# A nanobody against a Chloroflexota response regulator

The target was a response regulator from Chloroflexota.

Target sequence: MSKIMIVDDDHTTVSLLQTLLELDGYDVIVVAKGTEVVNTAEQRTPDAILMDYHLADTDGVTVLKALRAHPTIAHTPVIITSGMDVSDEVMAAGADAFLVKPFEPGELPELFRQYIGE

Starting nanobody (VHH), numbered sequentially along the chain: EVQLVESGGGVVQPGGSLRLSCAASGFSLRNYNMYWYRQAAGIERELIASIRVGGNTYYVDSVKGRFTISRDNSENTMYLQMNSLRAEDTGLYYCAARQAIVIKSLSRRIKNYWGQGTLVTVSS

Backbone model:
Amino acid sequence: MSKIMIVDDDHTTVSLLQTLLELDGYDVIVVAKGTEVVNTAEQRTPDAILMDYHLADTDGVTVLKALRAHPTIAHTPVIITSGMDVSDEVMAAGADAFLVKPFEPGELPELFRQYIGE
Amino acid sequence: EVQLVESGGGVVQPGGSLRLSCAASGFSLRNYNMYWYRQAAGIERELIASIRVGGNTYYVDSVKGRFTISRDNSENTMYLQMNSLRAEDTGLYYCAARQAIVIKSLSRRIKNYWGQGTLVTVSS
């Protein structure tokens, strides 16, 4: 079962995304704090990460740089999402994609199939 | 017509070196993350190295320190410098490109291209 990590501190958004992804057959890992992402990804080995640029404890680019510096999880696809146009910064830091808010949550499972396959 | 074409494979003795190239035509590598995969006989294709649009690189442990991935956007080509080659490095080497993209609509498809592979044989 493919694992998707959602990094977002908005409980309402996370609950909706988790429900939709689980219905499509994904195992979902929820992380609310950016400072816990690297350790959780090391332990749980997600197949892809969707991460909010704006986190309460840090920013998504700081977390992304730490992921990209990690010896075993640096290859994991990371999609950064924000309502602000920070795409140049995000892509320069090593994101696979930048997803502009607002987006239709029901279409998200198909996006992840493109990164994980099948 | 969109293509990725690998070159530089061949037969080499253990301890030797090869440089693989992956030339893109029909699209610009500038907006693509690039990958090298290796497939040994009877084994699934494995990712061995990648280089992202922003320059971040990744290597699997078995090649770290021996292989170097690089890209030259002006030549529209990615490279893999392979040093200290071992018998276990024998296999078919593929390059791949996946679009690094700003997504404003989830209905858009992400472009993903593969080369046909170049054979590397390391034998004494």
């Amino acid at each position: 079962m493919s694992k998707i990590m959602i990094v977002d501190d908005d409980h309402t958004t996370v609950s909706l995304l988790q429900t939709l992804l689980e219905l499509d057959g994904y195992d979902v890992i929820v992380v609310a704090k950016g400072t816990e992402v690297v350790n959780t990804a090391e332990q749980r080995t997600p197949d892809a990460i969707l991460m909010d640029y704006h986190l309460a404890d840090t920013d998504g680019v700081t977390v992304l740089k730490a992921l990209r510096a990690h010896p075993t999880i640096a290859h994991t696809p990371v999609i950064i999402t924000s309502g602000m146009d920070v795409s140049d910064e995000v892509m320069a830091a090593g994101a696979d994609a930048f997803l502009v808010k607002p987006f239709e949550p029901g279409e998200l499972p198909e996006l992840f199939r493109q990164y994980i396959g099948e | 017509e969109v293509q990725l074409v690998e070159s530089g494979g061949g037969v080499v003795q253990p301890g030797g070196s090869l440089r693989l190239s992956c030339a893109a035509s029909g699209f610009s590598l500038r907006n693509y993350n690039m990958y090298w995969y290796r497939q040994a006989a009877g084994i699934e294709r494995e990712l061995i190295a990648s280089i992202r649009v922003g320059g971040n690189t990744y290597y699997v442990d078995s090649v770290k320190g021996r292989f170097t991935i690089s890209r030259d956007n002006s030549e529209n080509t990615m490279y893999l410098q392979m040093n200290s080659l071992r018998a276990e490095d024998t296999g078919l080497y593929y390059c791949a490109a996946r679009q690094a993209i700003v997504i404003k609509s989830l209905s858009r498809r992400i472009k993903n291209y593969w080369g046909q592979g170049t054979l590397v044989t390391v034998s004494s």

All structures and binding outcomes described here were predicted by computation, and none was measured.

## 1. I110T

The substitution I110T, in CDR3 of the starting template, was predicted to weaken binding. The binder's Ile110 had rested against target Gln114 and Tyr115, with its backbone hydrogen-bonded to Gln114. The candidate could not be placed reliably on the target, perhaps because the smaller, more polar threonine covered this helical surface poorly. The template kept Ile110.

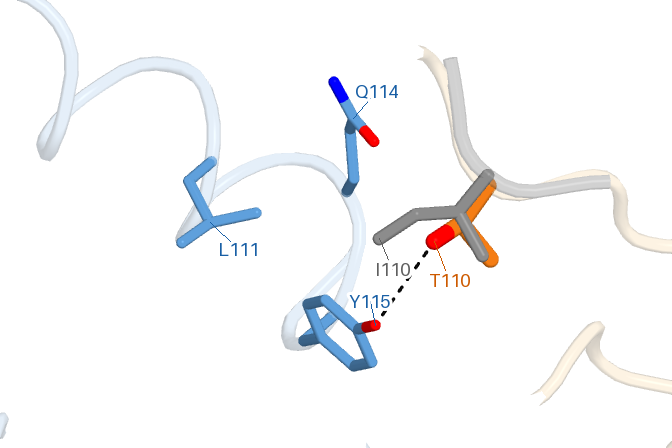
I110T beside target Leu111, Gln114 and Tyr115, with the old side chain gray, the new one orange and target residues blue. Each close-up shows one of several predicted models, with close polar atoms joined by dashes; the text counts only contacts that most of the models share.

## 2. G54E and R109K

A candidate combining G54E in CDR2 with R109K in CDR3 was predicted to bind better. Binder Gly54 had only grazed target Met91 and Ala92, whereas the glutamate lay against target Gly94. Binder position 109 stayed in faint contact with target Gln114.

Elsewhere, target Asp96 gained a salt bridge with binder Arg98 and a backbone hydrogen bond with binder Ile101. Binder Arg52 moved its hydrogen bond from the backbone of target His75 to that of Gly94, where it ceased to pack, and binder Asn56 drew away from target Arg68. This comparison could not credit either substitution alone, and both entered the template.

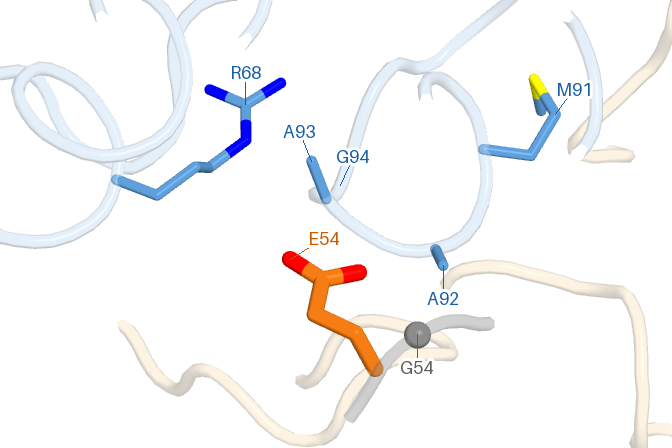
G54E with target Arg68 and the stretch from Met91 to Gly94.

## 3. N56Q

Lengthening a CDR2 amide through N56Q was predicted to diminish binding. The asparagine had merely brushed target Arg68, while the glutamine packed against it and hydrogen-bonded to its backbone. However, binder Glu54 lost its contact with target Gly94, and binder Arg98 its salt bridge with target Asp96. These losses may have outweighed the local gain, and the template was unchanged.

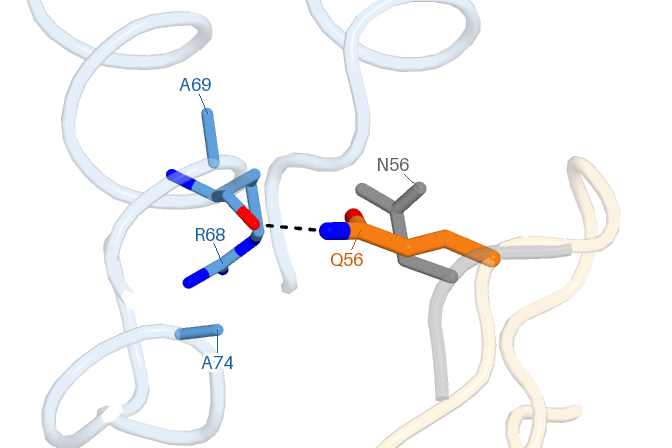
N56Q near target Arg68, Ala69 and Ala74.

## 4. Q99E

In CDR3, Q99E was predicted to boost binding, and it was carried forward. Glutamine and glutamate alike made only marginal contact with target Asp96, so the contacts did not explain the benefit of the added negative charge.

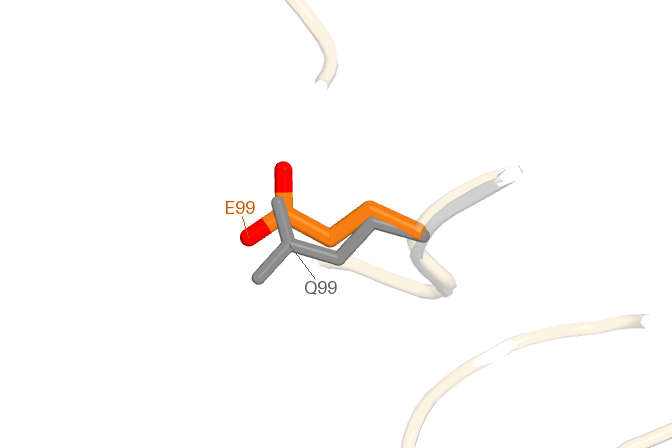
Q99E, with no target residue near enough to be drawn.

## 5. V102Y

With V102Y in CDR3, the nanobody was predicted to bind far worse. Binder Val102 had sat against target Ser87 and Phe98, between two residues whose backbones paired with a target strand. No dependable pose emerged for the candidate. Valine is compact and favors extended backbones, so a bulky ring plausibly disturbed that pairing. The substitution was dropped.

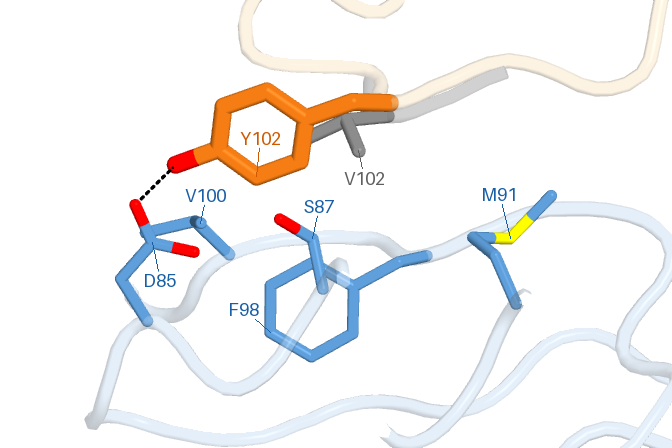
V102Y among target Asp85, Ser87, Met91, Phe98 and Val100.

## 6. R52I and I103W

Together, R52I in CDR2 and I103W in CDR3 were predicted to weaken binding greatly. Binder Arg52 had formed a salt bridge with target Asp96, hydrogen-bonded to the backbone of target Gly94 and leaned on target Arg68 despite their like charges. Binder Ile103 had nestled against target Ala97, Leu99 and Leu111 while pairing its backbone with target Phe98 and Val100.

The candidate's position on the target was uncertain. The lost charge pair, crowding by tryptophan or both could have been responsible, and neither substitution was kept.

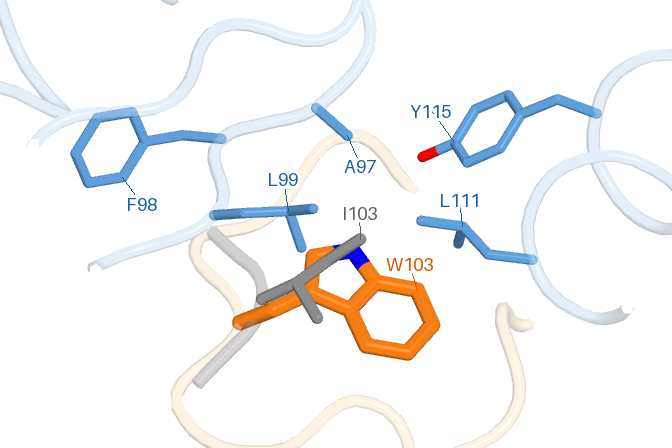
I103W with target Ala97, Phe98, Leu99, Leu111 and Tyr115.

## 7. K104R

The conservative CDR3 substitution K104R was predicted to strengthen binding and joined the template. Both side chains were positively charged and only skimmed target Val100, leaving the gain without an evident structural cause.

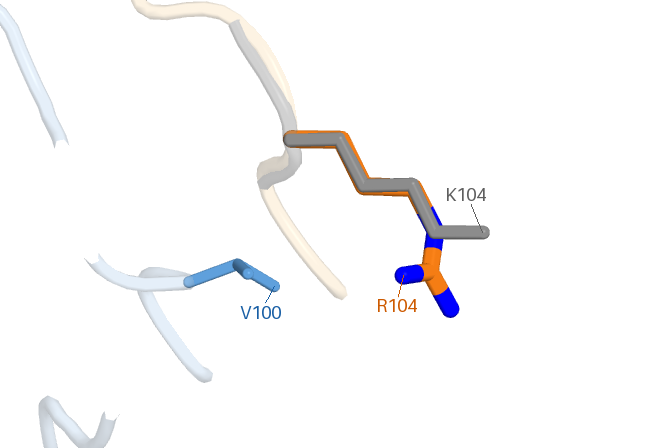
K104R next to target Val100.

## 8. A100Y

The CDR3 substitution A100Y was predicted to diminish binding sharply. The alanine had lain just within reach of target Met91, Ala95 and Asp96. Tyrosine packed against Met91, and binder Arg104 settled onto target Val100.

In exchange, hydrogen bonds were lost from binder Asn33 to target Asp96 and from binder Asn56 to the backbone of target Arg68, a bond the template had by then acquired. Binder Tyr58 also left target Thr72. Accommodating the ring may have displaced the neighboring loops, and the template retained alanine.

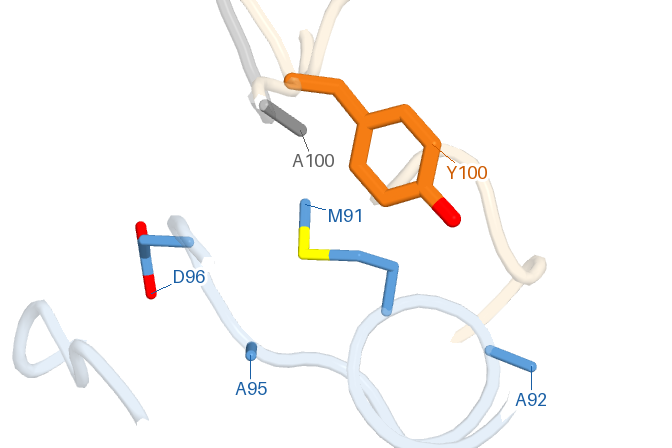
A100Y beside target Met91, Ala92, Ala95 and Asp96.

## 9. K109R

Restoring the original CDR3 arginine through K109R was predicted to leave binding about the same. In these models either side chain formed a salt bridge with target Glu110, and arginine's extra contact with target Gln114 brought no clear benefit. Lysine stayed. The result suggested that G54E had supplied the gain in candidate 2, although the template had since changed.

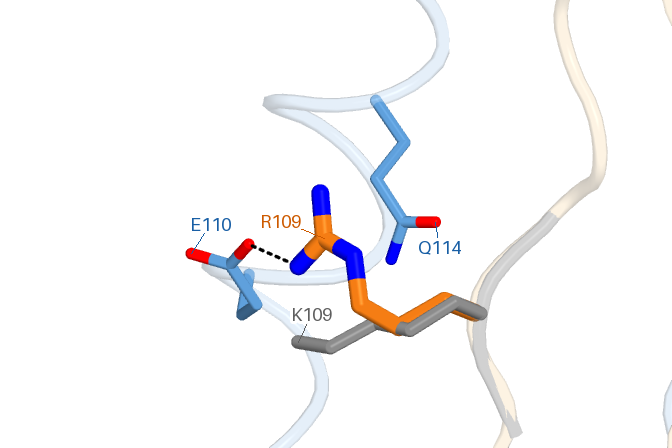
K109R with target Glu110 and Gln114.

## 10. S107P

The candidate carrying S107P in CDR3 was predicted to bind better and became the template. Serine had scarcely reached target Glu107, whereas the proline ring rested against it. The backbone of binder Arg108 gained a hydrogen bond to target Gln114, while binder Asn56 lost its bond to the backbone of target Arg68. Because proline restricts backbone rotation, it may have held the loop in a shape suited to the target helix.

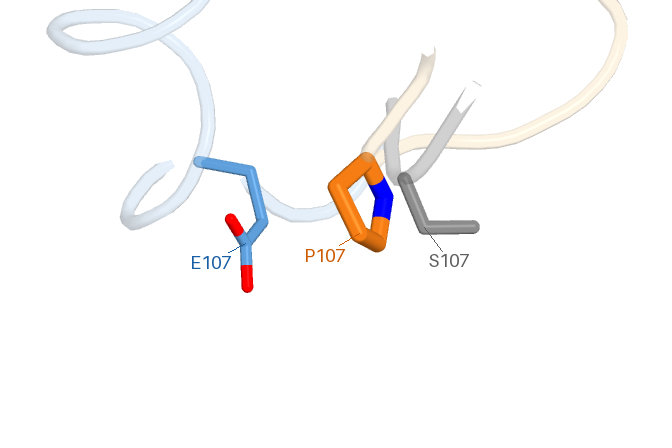
S107P alongside target Glu107.

## 11. I110W

A large loss of binding was predicted for I110W in CDR3. The isoleucine had contacted target Leu111, Gln114 and Tyr115. Tryptophan no longer packed against Gln114 but kept its backbone hydrogen bond there, held on to Leu111 and Tyr115, and reached target Ile79, Asp96 and Ala97.

Meanwhile, binder Arg98 lost its salt bridge to target Asp96, binder Ile103 its contact with target Ala97, and binder Arg108 its hydrogen bond to target Gln114. The indole apparently took up space at its neighbors' expense. Taken with I110T, this pointed to a preference for a medium-sized aliphatic side chain, and isoleucine remained.

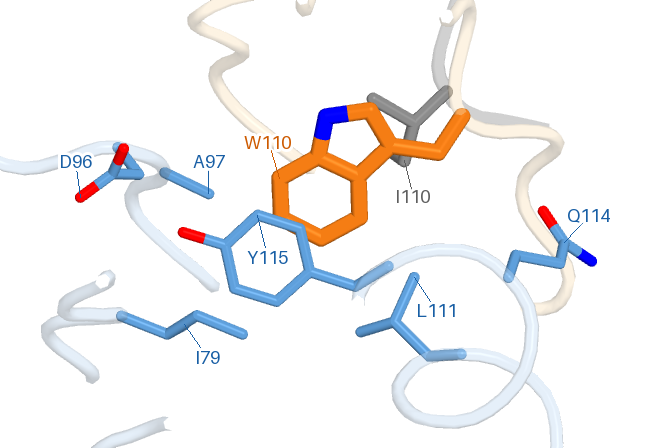
I110W among target Ile79, Asp96, Ala97, Leu111, Gln114 and Tyr115.

## 12. R30S and N112S

A candidate with R30S in CDR1 and N112S in CDR3 was predicted to bind much worse. Binder Arg30 had made no persistent target contact, and binder Asn112 had only brushed target Gln114, yet the modelling gave no trustworthy complex. Such sparse contacts neither explained the loss nor singled out a substitution, and both were discarded.

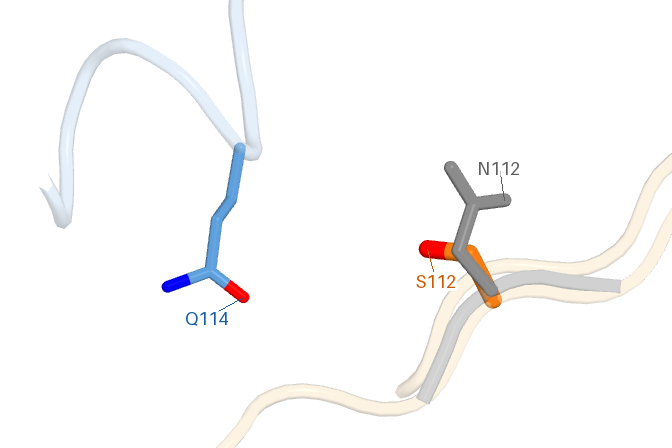
N112S near target Gln114, with the candidate laid onto the template's pose.

## 13. K109R

Tried again with binder Pro107 in place, K109R was predicted to make little difference to binding. This time both side chains just grazed target Gln114, consistent with a peripheral position that accepted either. The template kept lysine.

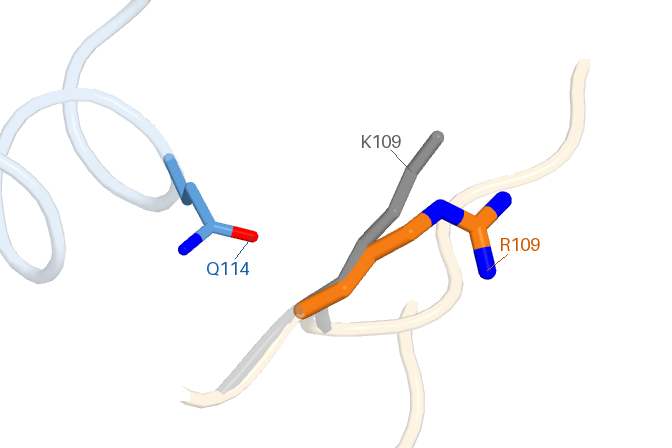
K109R beside target Gln114.

## 14. S28T

Predicted binding was essentially unchanged by S28T in CDR1. Neither hydroxyl side chain engaged the target consistently, so the added methyl group probably had nothing there to act on. It was not adopted.

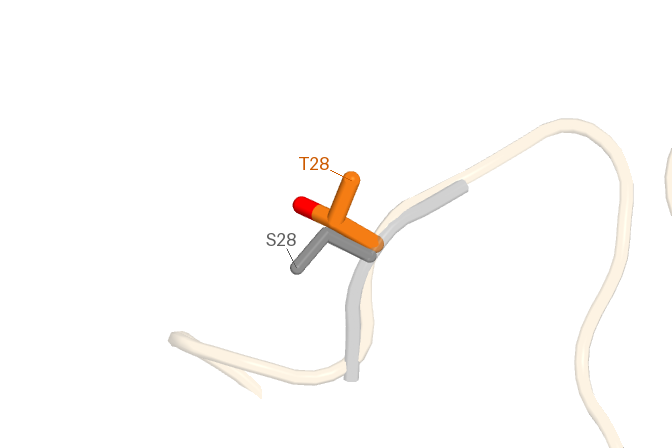
S28T, with no target residue within drawing range.

## 15. L29I

With L29I, also in CDR1, the nanobody was predicted to bind about as well as the template. Neither isomer made lasting contact with the target, which likely accounted for the indifference. Leucine was retained.

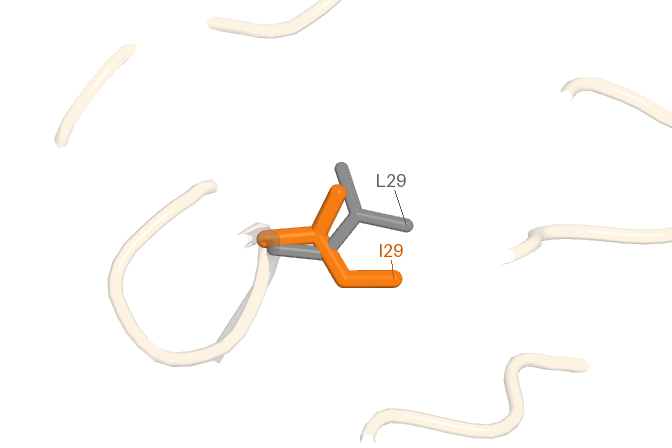
L29I, with no target residue close enough to show.

## The resulting design

The best design was candidate 10, which carried G54E, Q99E, K104R, S107P and R109K. It was predicted to bind far better than the starting nanobody, and its interface was modelled with confidence.

Final sequence: EVQLVESGGGVVQPGGSLRLSCAASGFSLRNYNMYWYRQAAGIERELIASIRVEGNTYYVDSVKGRFTISRDNSENTMYLQMNSLRAEDTGLYYCAAREAIVIRSLPRKIKNYWGQGTLVTVSS

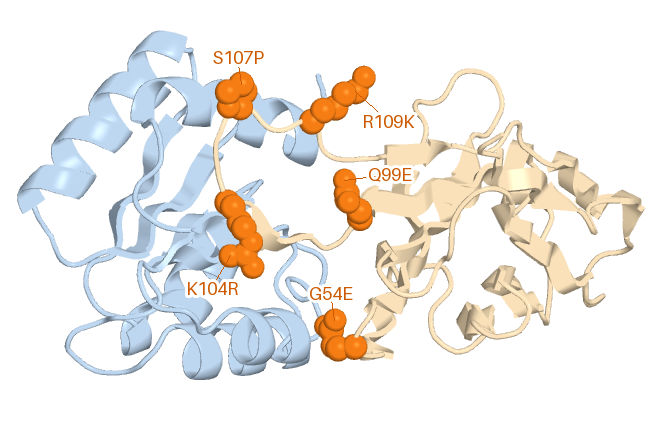
The final complex, with the target pale blue, the binder pale orange and the side chains that differ from the start as orange spheres.

## What the predictions favored

The predictions favored a CDR3 that ran along a target strand, with the backbones of binder Ile101 and Ile103 bonded to target Asp96, Phe98 and Val100. A compact valine suited binder position 102. The binder's aliphatic Ile103, Leu106 and Ile110 covered the hydrophobic surface around target Leu99, Phe103, Leu111 and Tyr115, and its Pro107 met target Glu107.

The polar contacts centered on target Asp96, which received salt bridges from binder Arg52 and Arg98 and a hydrogen bond from binder Asn33. Nearby, binder Glu54 lay against target Gly94, and binder Leu47 and Tyr58 against target His75. Many of these binder positions were never varied, so their roles rested on the modelled structure alone. Binder Glu99 and Arg104 were favored for unclear reasons, and position 109 accepted lysine or arginine.

The predictions disfavored large aromatics at binder positions 100, 102 and 110, threonine at 110 and glutamine at 56, as well as the pairs R52I with I103W and R30S with N112S. They favored side chains that fitted the available space and preserved the bonds around target Asp96 over larger ones that added contacts at the cost of that network.